Student: The target is a GAF domain-containing protein from Rhodobacterales.

Target sequence: MQEQRITDHPGKPGKSADDIIANVLRHLSLVDSPSEPEFNRFTRLVCHAAEVPIALVSFVEESAYRQYFKSAKGLPDGLSQTDLDRSFCKIVTRTGAMLAVSDARTDERVKNNPIIDEMGVIAYLGAPISGPSGETLGSLCALARVPRDWSDRQKRAITDLADCVTDYIALRHARLANTN

Starting minibinder: MSFIKSLIESISGDSGLFALLYSFASDGIDESDAEDYEFMAERQSEKGNVDLEEVYRAIAELVD

Structure prediction before any mutation:
């Protein structure tokens, strides 16, 4: 057990990075909201671009200890969220960086995650989705049930597609600001 | 279809960007979203992502 705790330096009382993210997710209707074709287009494109059976737009809400799937392709119907024990996407949000896992069973970052055995998640490629102020809200990701050697082209593609999701979120934010 | 194929072939060969443009063109969606795609193009222009900027601007022209 090398690192379990990061020392936080609090800003203003009653405000934290997790609270800000939770407020952004609710304000923009990115959690607990109906399925939307715009987000489903991105998971479809990830499955095509990364040649994988599973793709997610996953928003990570640390304050609620969950990942919420705004879009999920290739998962059982009705599976719209999990706790963070089952999330690889939490690593993307905590680091703000892409996570590429060729084989989760031997990768020290994720090998103890129960989703490996529960859902057969073996390979993962995820890129950060950012909010309007630059905060990392979640991950656009590709999942496979066999090991994968992620190519530079696939890494570039998922990064660009995650940037598209970020742009769409920024558009939504701008449109809400203009209606008030 | 020749116009759409020519447009797709003129875009960078990145499979993610190609698939995005092809999916939009294949759906035949002619919604008035050109302004939305120009907004997103400007964001990528500011980041220096010329390939993605050009994809957005091509989609904007297609739906205009």
């Amino acid at each position: 057990m090398q690192e379990q705790r990061i020392t936080d330096h609090p800003g203003k009382p009653g405000k934290s990075a997790d609270d800000i993210i939770a407020n952004v997710l609710r304000h923009l209707s990115l959690v607990d909201s109906p399925s939307e074709p715009e987000f489903n287009r991105f998971t479809r494109l990830v499955c095509h671009a990364a040649e994988v059976p599973i793709a997610l737009v996953s928003f990570v809400e640390e304050s609620a200890y969950r990942q919420y799937f705004k879009s999920a392709k290739g998962l059982p119907d009705g599976l719209s969220q999990t706790d963070l024990d089952r999330s690889f996407c939490k690593i993307v949000t905590r680091t703000g960086a892409m996570l590429a896992v060729s084989d989760a069973r031997t990768d020290e970052r994720v090998k103890n995650n129960p989703i490996i055995d529960e859902m057969g998640v073996i390979a993962y490629l995820g890129a950060p989705i950012s909010g309007p102020s630059g905060e990392t809200l979640g991950s656009l990701c590709a999942l496979a049930r066999v090991p994968r050697d992620w190519s530079d082209r696939q890494k570039r593609a998922i990064t660009d597609l995650a940037d598209c999701v970020t742009d769409y979120i920024a558009l939504r934010h701008a449109r809400l600001a203009n209606t008030n | 279809m020749s116009f759409i194929k020519s447009l797709i072939e003129s875009i960078s060969g990145d499979s993610g960007l190609f698939a995005l443009l092809y999916s939009f063109a294949s759906d035949g969606i002619d919604e008035s979203d050109a302004e939305d795609y120009e907004f997103m193009a400007e964001r990528q222009s500011e980041k220096g992502n010329v390939d993605l900027e050009e994809v957005y601007r091509a989609i904007a022209e297609l739906v205009d």

All structures and binding outcomes here are predictions, so experiments might show otherwise.

True or false: with Lys5→Asp and Gly16→Tyr, the binder no longer binds as well as the starting design.

Tutor: False; it is predicted to bind better, and this mutant becomes the parent. Gly16, in binder helix 2, only grazes target Ala157 and Leu161. Tyrosine rests against target Ala157 and Asp160 and hydrogen-bonds to the latter, plausibly filling space that glycine leaves empty. Binder Asp14 also loses an unfavorable approach to that aspartate. Position 5 makes no lasting contact, though the two replacements are not tested separately.

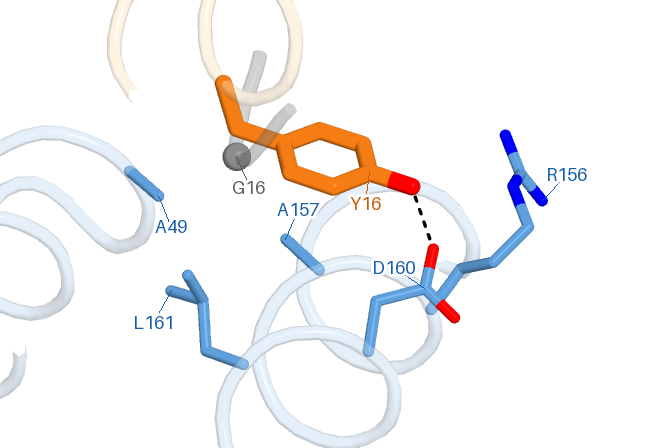
Gly16→Tyr near target Arg156, Ala157, Asp160 and Leu161, with the old residue gray, the new orange and the target blue. In every panel, a dashed line is a polar contact in that particular model; a bond that most other predictions lack is treated as absent in the text.

Student: Does the mutant with Ala19→Asp and Asp36→Ala outperform the parent at binding?

Tutor: Yes, it is predicted to, and both replacements stay. Binder Asp19 hydrogen-bonds to target His48, which alanine hardly reaches. In helix 3, Ala36 still touches target Leu171 but gives up the salt bridge to Arg175. The new bond may outweigh that loss.

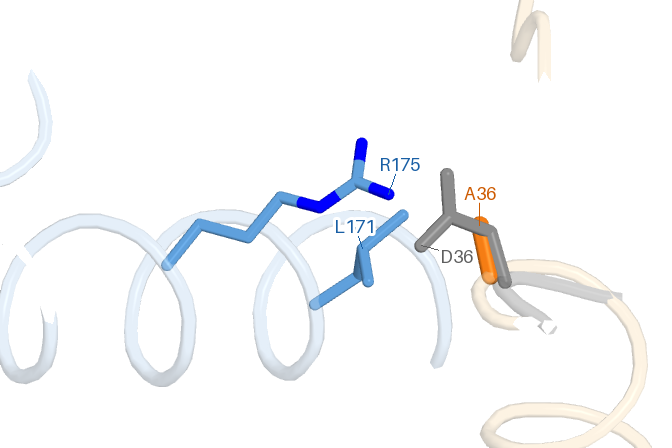
Asp36→Ala beside target Leu171 and Arg175.

Student: Do Phe39→Tyr and Arg43→Lys strengthen or weaken the complex?

Tutor: They weaken it greatly in the prediction. In the parent's helix 3, Phe39 covers target Ala170, Leu171 and Ala174, while Arg43 lies against Ala170 and forms a salt bridge with Asp167. The mutant has no reliable bound structure. A hydroxyl may suit that nonpolar patch poorly, or lysine may not reproduce arginine's geometry.

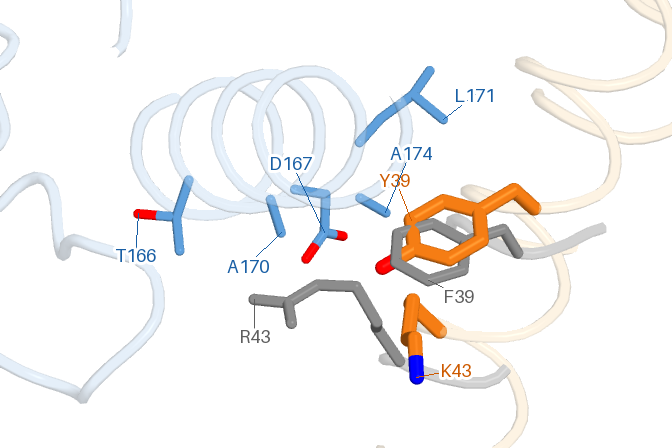
Phe39→Tyr and Arg43→Lys with target Asp167, Ala170, Leu171 and Ala174.

Student: I'm curious whether Arg43→Tyr leaves the target bound more firmly than the parent does.

Tutor: No, the expected binding is far less firm, and the binder cannot be placed with confidence. Tyrosine has no positive charge to pair with target Asp167, which probably matters.

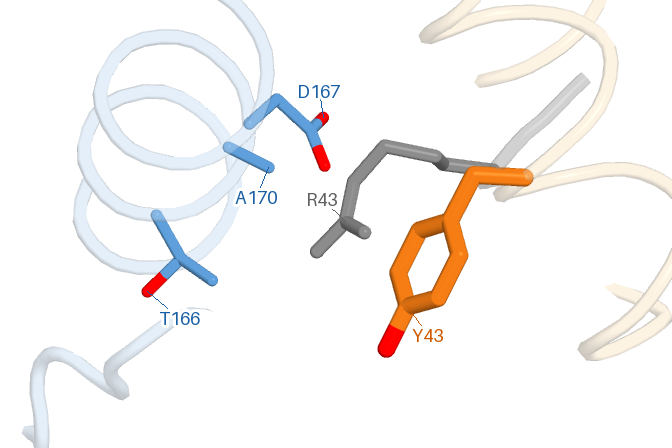
Arg43→Tyr laid onto the parent's pose, near target Thr166, Asp167 and Ala170.

Student: True or false: with Tyr56→Arg, the binder no longer binds as well as the parent.

Tutor: True, predicted binding is much poorer, with no dependable docking. Tyr56, in binder helix 4, leans on target Asp167 and hydrogen-bonds to it. Arginine offers a complementary charge, but apparently that cannot substitute for a rigid ring holding a hydroxyl in place.

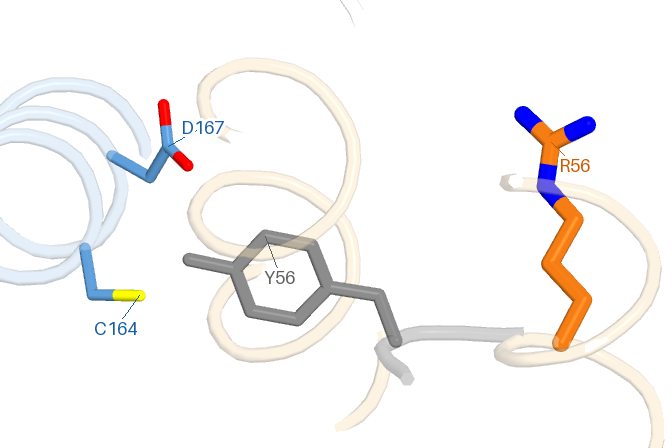
Tyr56→Arg laid onto the parent's pose, beside target Cys164 and Asp167.

Student: Does the mutant with Asp19→Asn and Phe39→Ile outperform the parent?

Tutor: No, it is predicted to underperform badly. Binder Asn19 keeps the hydrogen bond to target His48, but Ile39 loses the ring's contacts with target Ala170, Leu171 and Ala174. Isoleucine's shorter reach is the likelier cause, although neither replacement is isolated.

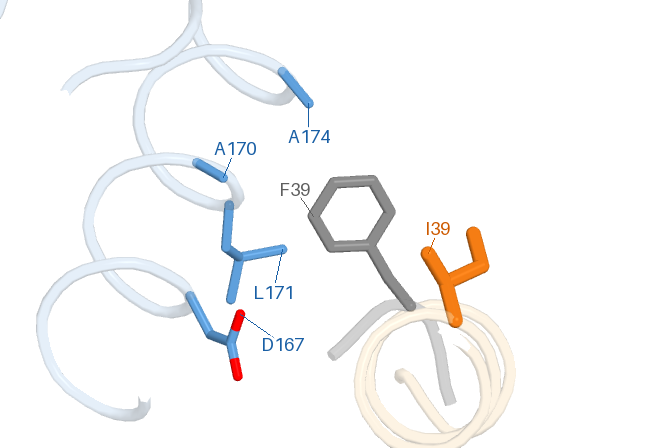
Phe39→Ile with target Ala170, Leu171 and Ala174.

Student: Do Leu20→Ile and Arg43→Gln strengthen or weaken the complex?

Tutor: They sharply weaken the modelled complex. Binder residue 20, in helix 2, shifts from target Leu45 to Leu161. Gln43 still touches target Asp167 but loses the salt bridge and the Ala170 contact. Binder Lys47 now pairs with Asp167, seemingly without making up the difference.

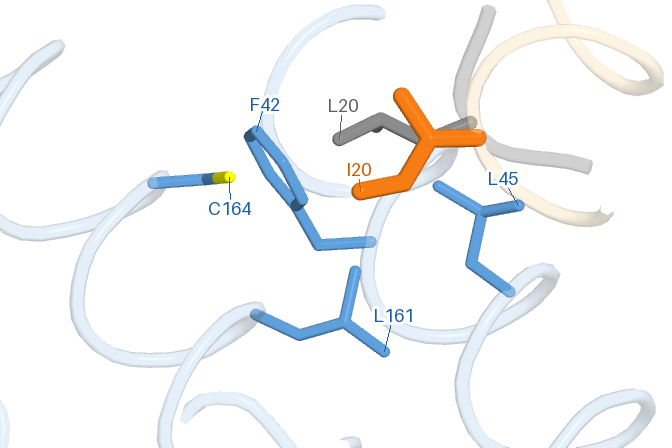
Leu20→Ile among target Phe42, Leu45, Leu161 and Cys164.

Student: I wonder whether Arg43→Phe leaves the target more firmly bound.

Tutor: No, far less firmly by prediction, and no trustworthy arrangement emerges. Like tyrosine, phenylalanine supplies bulk but cannot form arginine's salt bridge with target Asp167, suggesting that size alone is insufficient.

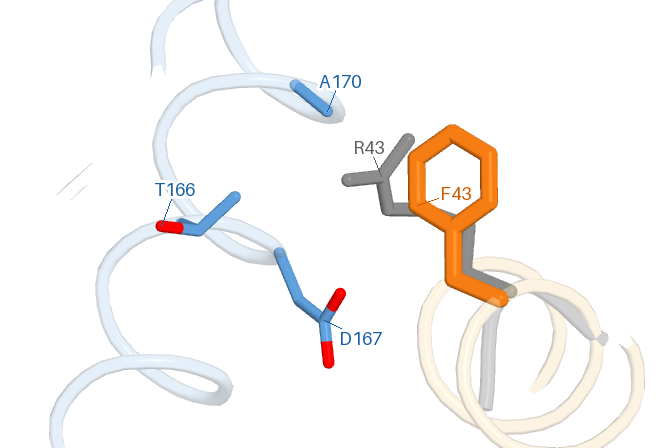
Arg43→Phe laid onto the parent's pose, near target Thr166, Asp167 and Ala170.

Student: True or false: with Leu52→Asn, the binder falls short of the parent.

Tutor: True, computed binding is much weaker and the placement uncertain. Leu52, in binder helix 4, nestles against target Asp160 and Cys164. Polar asparagine is probably costly to bury there.

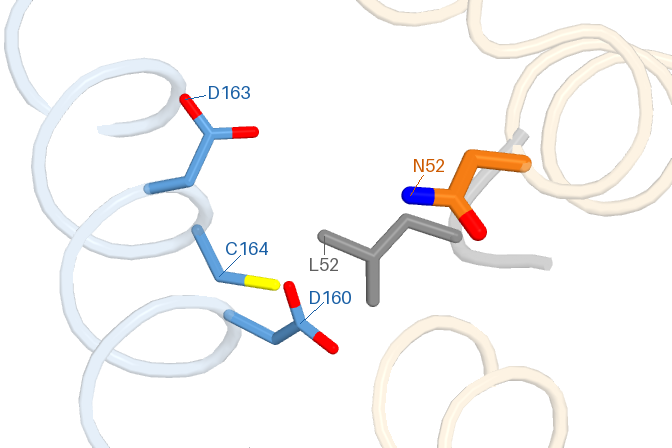
Leu52→Asn beside target Asp160, Asp163 and Cys164.

Student: Does the Ser45→Lys mutant outperform the parent at binding?

Tutor: Yes, in the prediction, so it becomes the parent. Neither residue at this helix 3 position holds a contact with the target, so the contacts do not explain the gain.

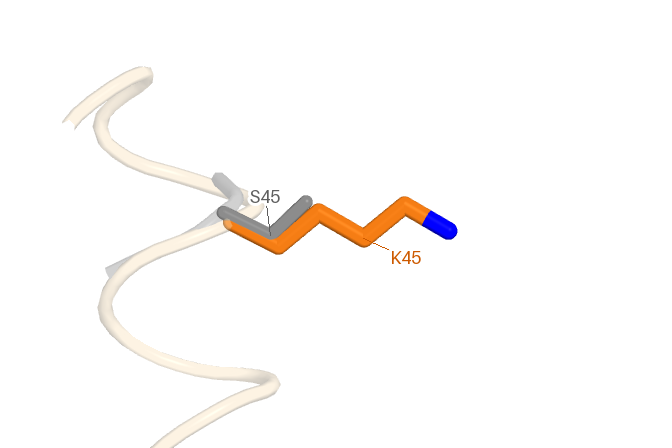
Ser45→Lys, with no target residue close enough to be drawn.

Student: Does Tyr56→Leu strengthen or weaken the complex?

Tutor: It is predicted to weaken it. Leucine touches target Cys164 but cannot hydrogen-bond to Asp167. Other contacts rearrange: binder Glu35 gains a salt bridge to target Arg175, while binder Asp19 and Ser23 lose hydrogen bonds to target His48 and Arg41. Nonpolar contact alone seems an incomplete substitute for tyrosine.

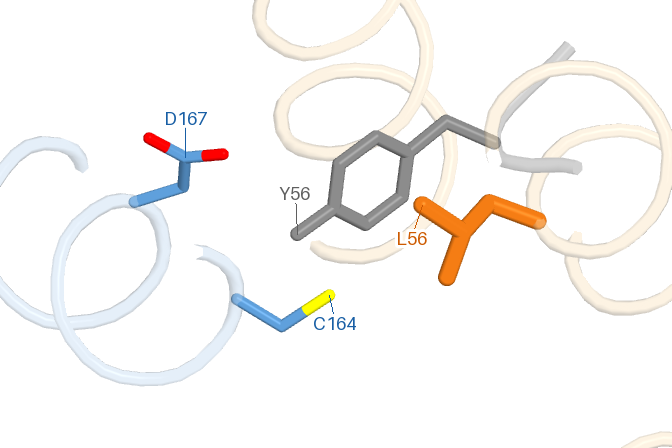
Tyr56→Leu beside target Cys164 and Asp167.

Student: I'm curious whether Phe18→Tyr and Phe24→Tyr leave the target bound more firmly.

Tutor: Yes, more firmly as modelled, and both helix 2 replacements are carried forward. Binder residue 18 has no stable target contact either way, and residue 24 lies against target Arg41 with either ring. No new contact accounts for the improvement.

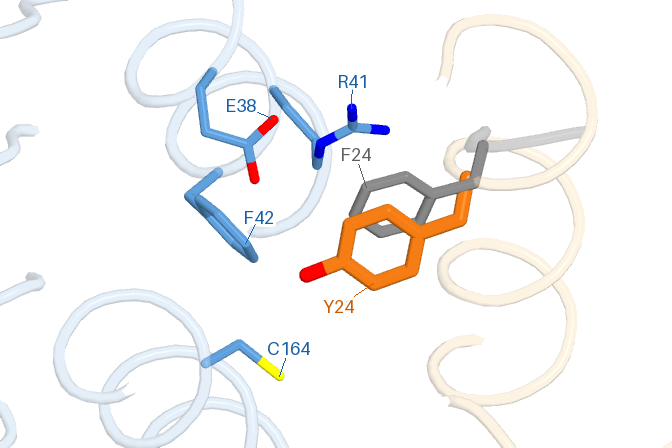
Phe24→Tyr near target Glu38, Arg41 and Phe42.

Student: True or false: with Ile29→Val and Asp30→Pro, the binder no longer matches the parent.

Tutor: True, it is expected to bind far less well, and its position is unresolved. In the parent's loop, Ile29 makes no persistent target contact and Asp30 only brushes target Arg175. Proline might distort the loop, but the contacts offer little explanation.

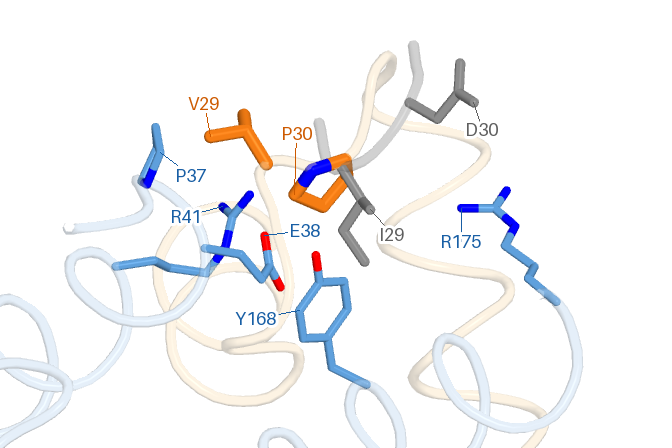
Ile29→Val and Asp30→Pro laid onto the parent's pose, with target Glu38, Arg41, Tyr168 and Arg175.

Student: Does the mutant with Ile29→Tyr and Lys47→Tyr outperform the parent?

Tutor: No, its predicted binding is far worse, with no credible docking. Tyrosine cannot keep the salt bridge from Lys47, in binder helix 3, to target Asp163. A bulky ring at 29 could also disturb the binder's loop.

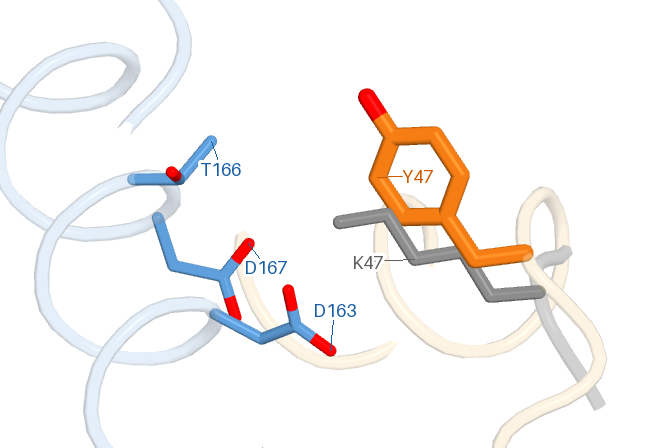
Lys47→Tyr near target Asp163, Thr166 and Asp167.

Student: Do Asp33→Gln and Leu52→Tyr strengthen or weaken the complex?

Tutor: They greatly weaken the computed complex. Binder loop residue 33 loses its salt bridge to target Arg175. Tyr52 still meets target Asp160 and Cys164, but binder Asn49 loses its hydrogen bond to Asp160, perhaps through crowding. Gains elsewhere, including a hydrogen bond from binder Tyr24 to target Glu38, apparently do not compensate.

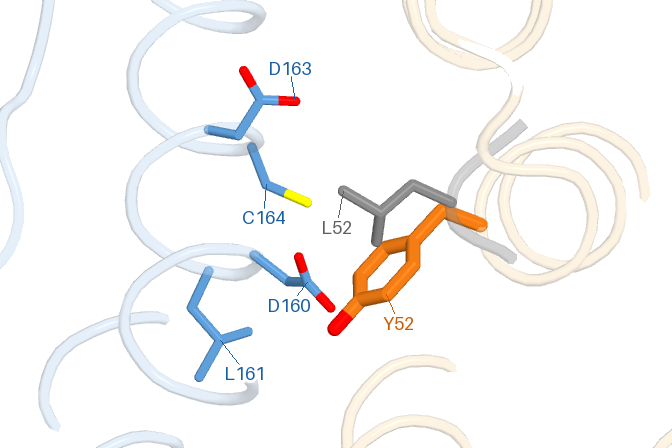
Leu52→Tyr among target Asp160, Leu161, Asp163 and Cys164.

Student: I wonder whether Tyr24→Phe and Leu52→Lys leave the target more firmly bound.

Tutor: No, far less firmly in the prediction, without a reliable bound structure. Earlier parents accommodate Phe24 against target Arg41, so suspicion falls on burying lysine's charge where leucine meets target Asp160 and Cys164.

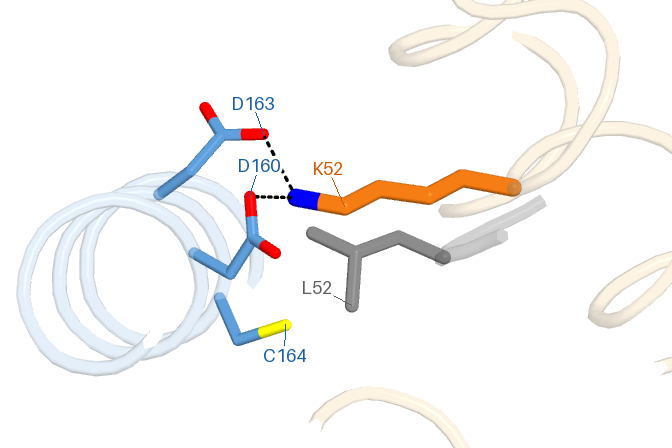
Leu52→Lys beside target Asp160, Asp163 and Cys164.

Student: Which design is best overall?

Tutor: The one combining Lys5→Asp, Gly16→Tyr, Phe18→Tyr, Ala19→Asp, Phe24→Tyr, Asp36→Ala and Ser45→Lys. It is predicted to bind far better than the start, with a confidently modelled interface.

Final sequence: MSFIDSLIESISGDSYLYDLLYSYASDGIDESDAEAYEFMAERQKEKGNVDLEEVYRAIAELVD

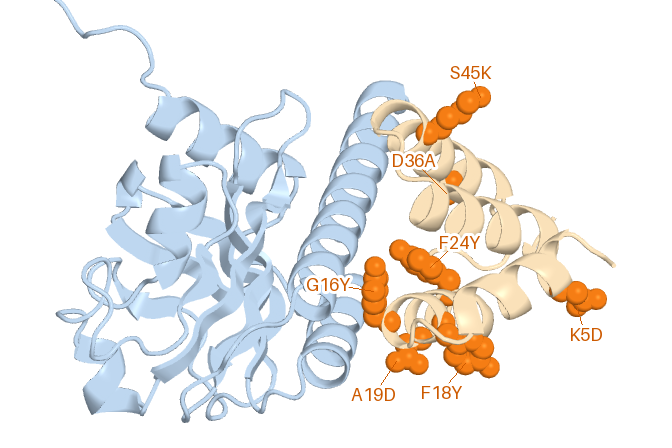
The final complex, with the target pale blue, the binder pale orange and side chains that differ from the start as orange spheres.

Student: What does this target want from a binder?

Tutor: The predictions favor a binder that complements a target helix running from acidic to nonpolar. Target Asp167 takes a salt bridge from binder Arg43 and hydrogen bonds from Gln44 and Tyr56. Target Asp163 pairs with binder Lys47, and target Asp160 hydrogen-bonds with binder Tyr16 and Asn49. For nonpolar contact, the favored binder has Leu20 and Leu52 around target Cys164, and Phe39 over target Ala170, Leu171 and Ala174. Around this core, binder aspartates 14, 19, 27 and 33 meet target Arg153, His48, Arg44 and Arg175, respectively.

Single replacements argue most clearly against tyrosine or phenylalanine at binder position 43, asparagine at 52, and arginine or leucine at 56. With less certainty, because those replacements come in pairs, the predictions also favor keeping Phe39, Lys47 and loop residues 29, 30 and 33.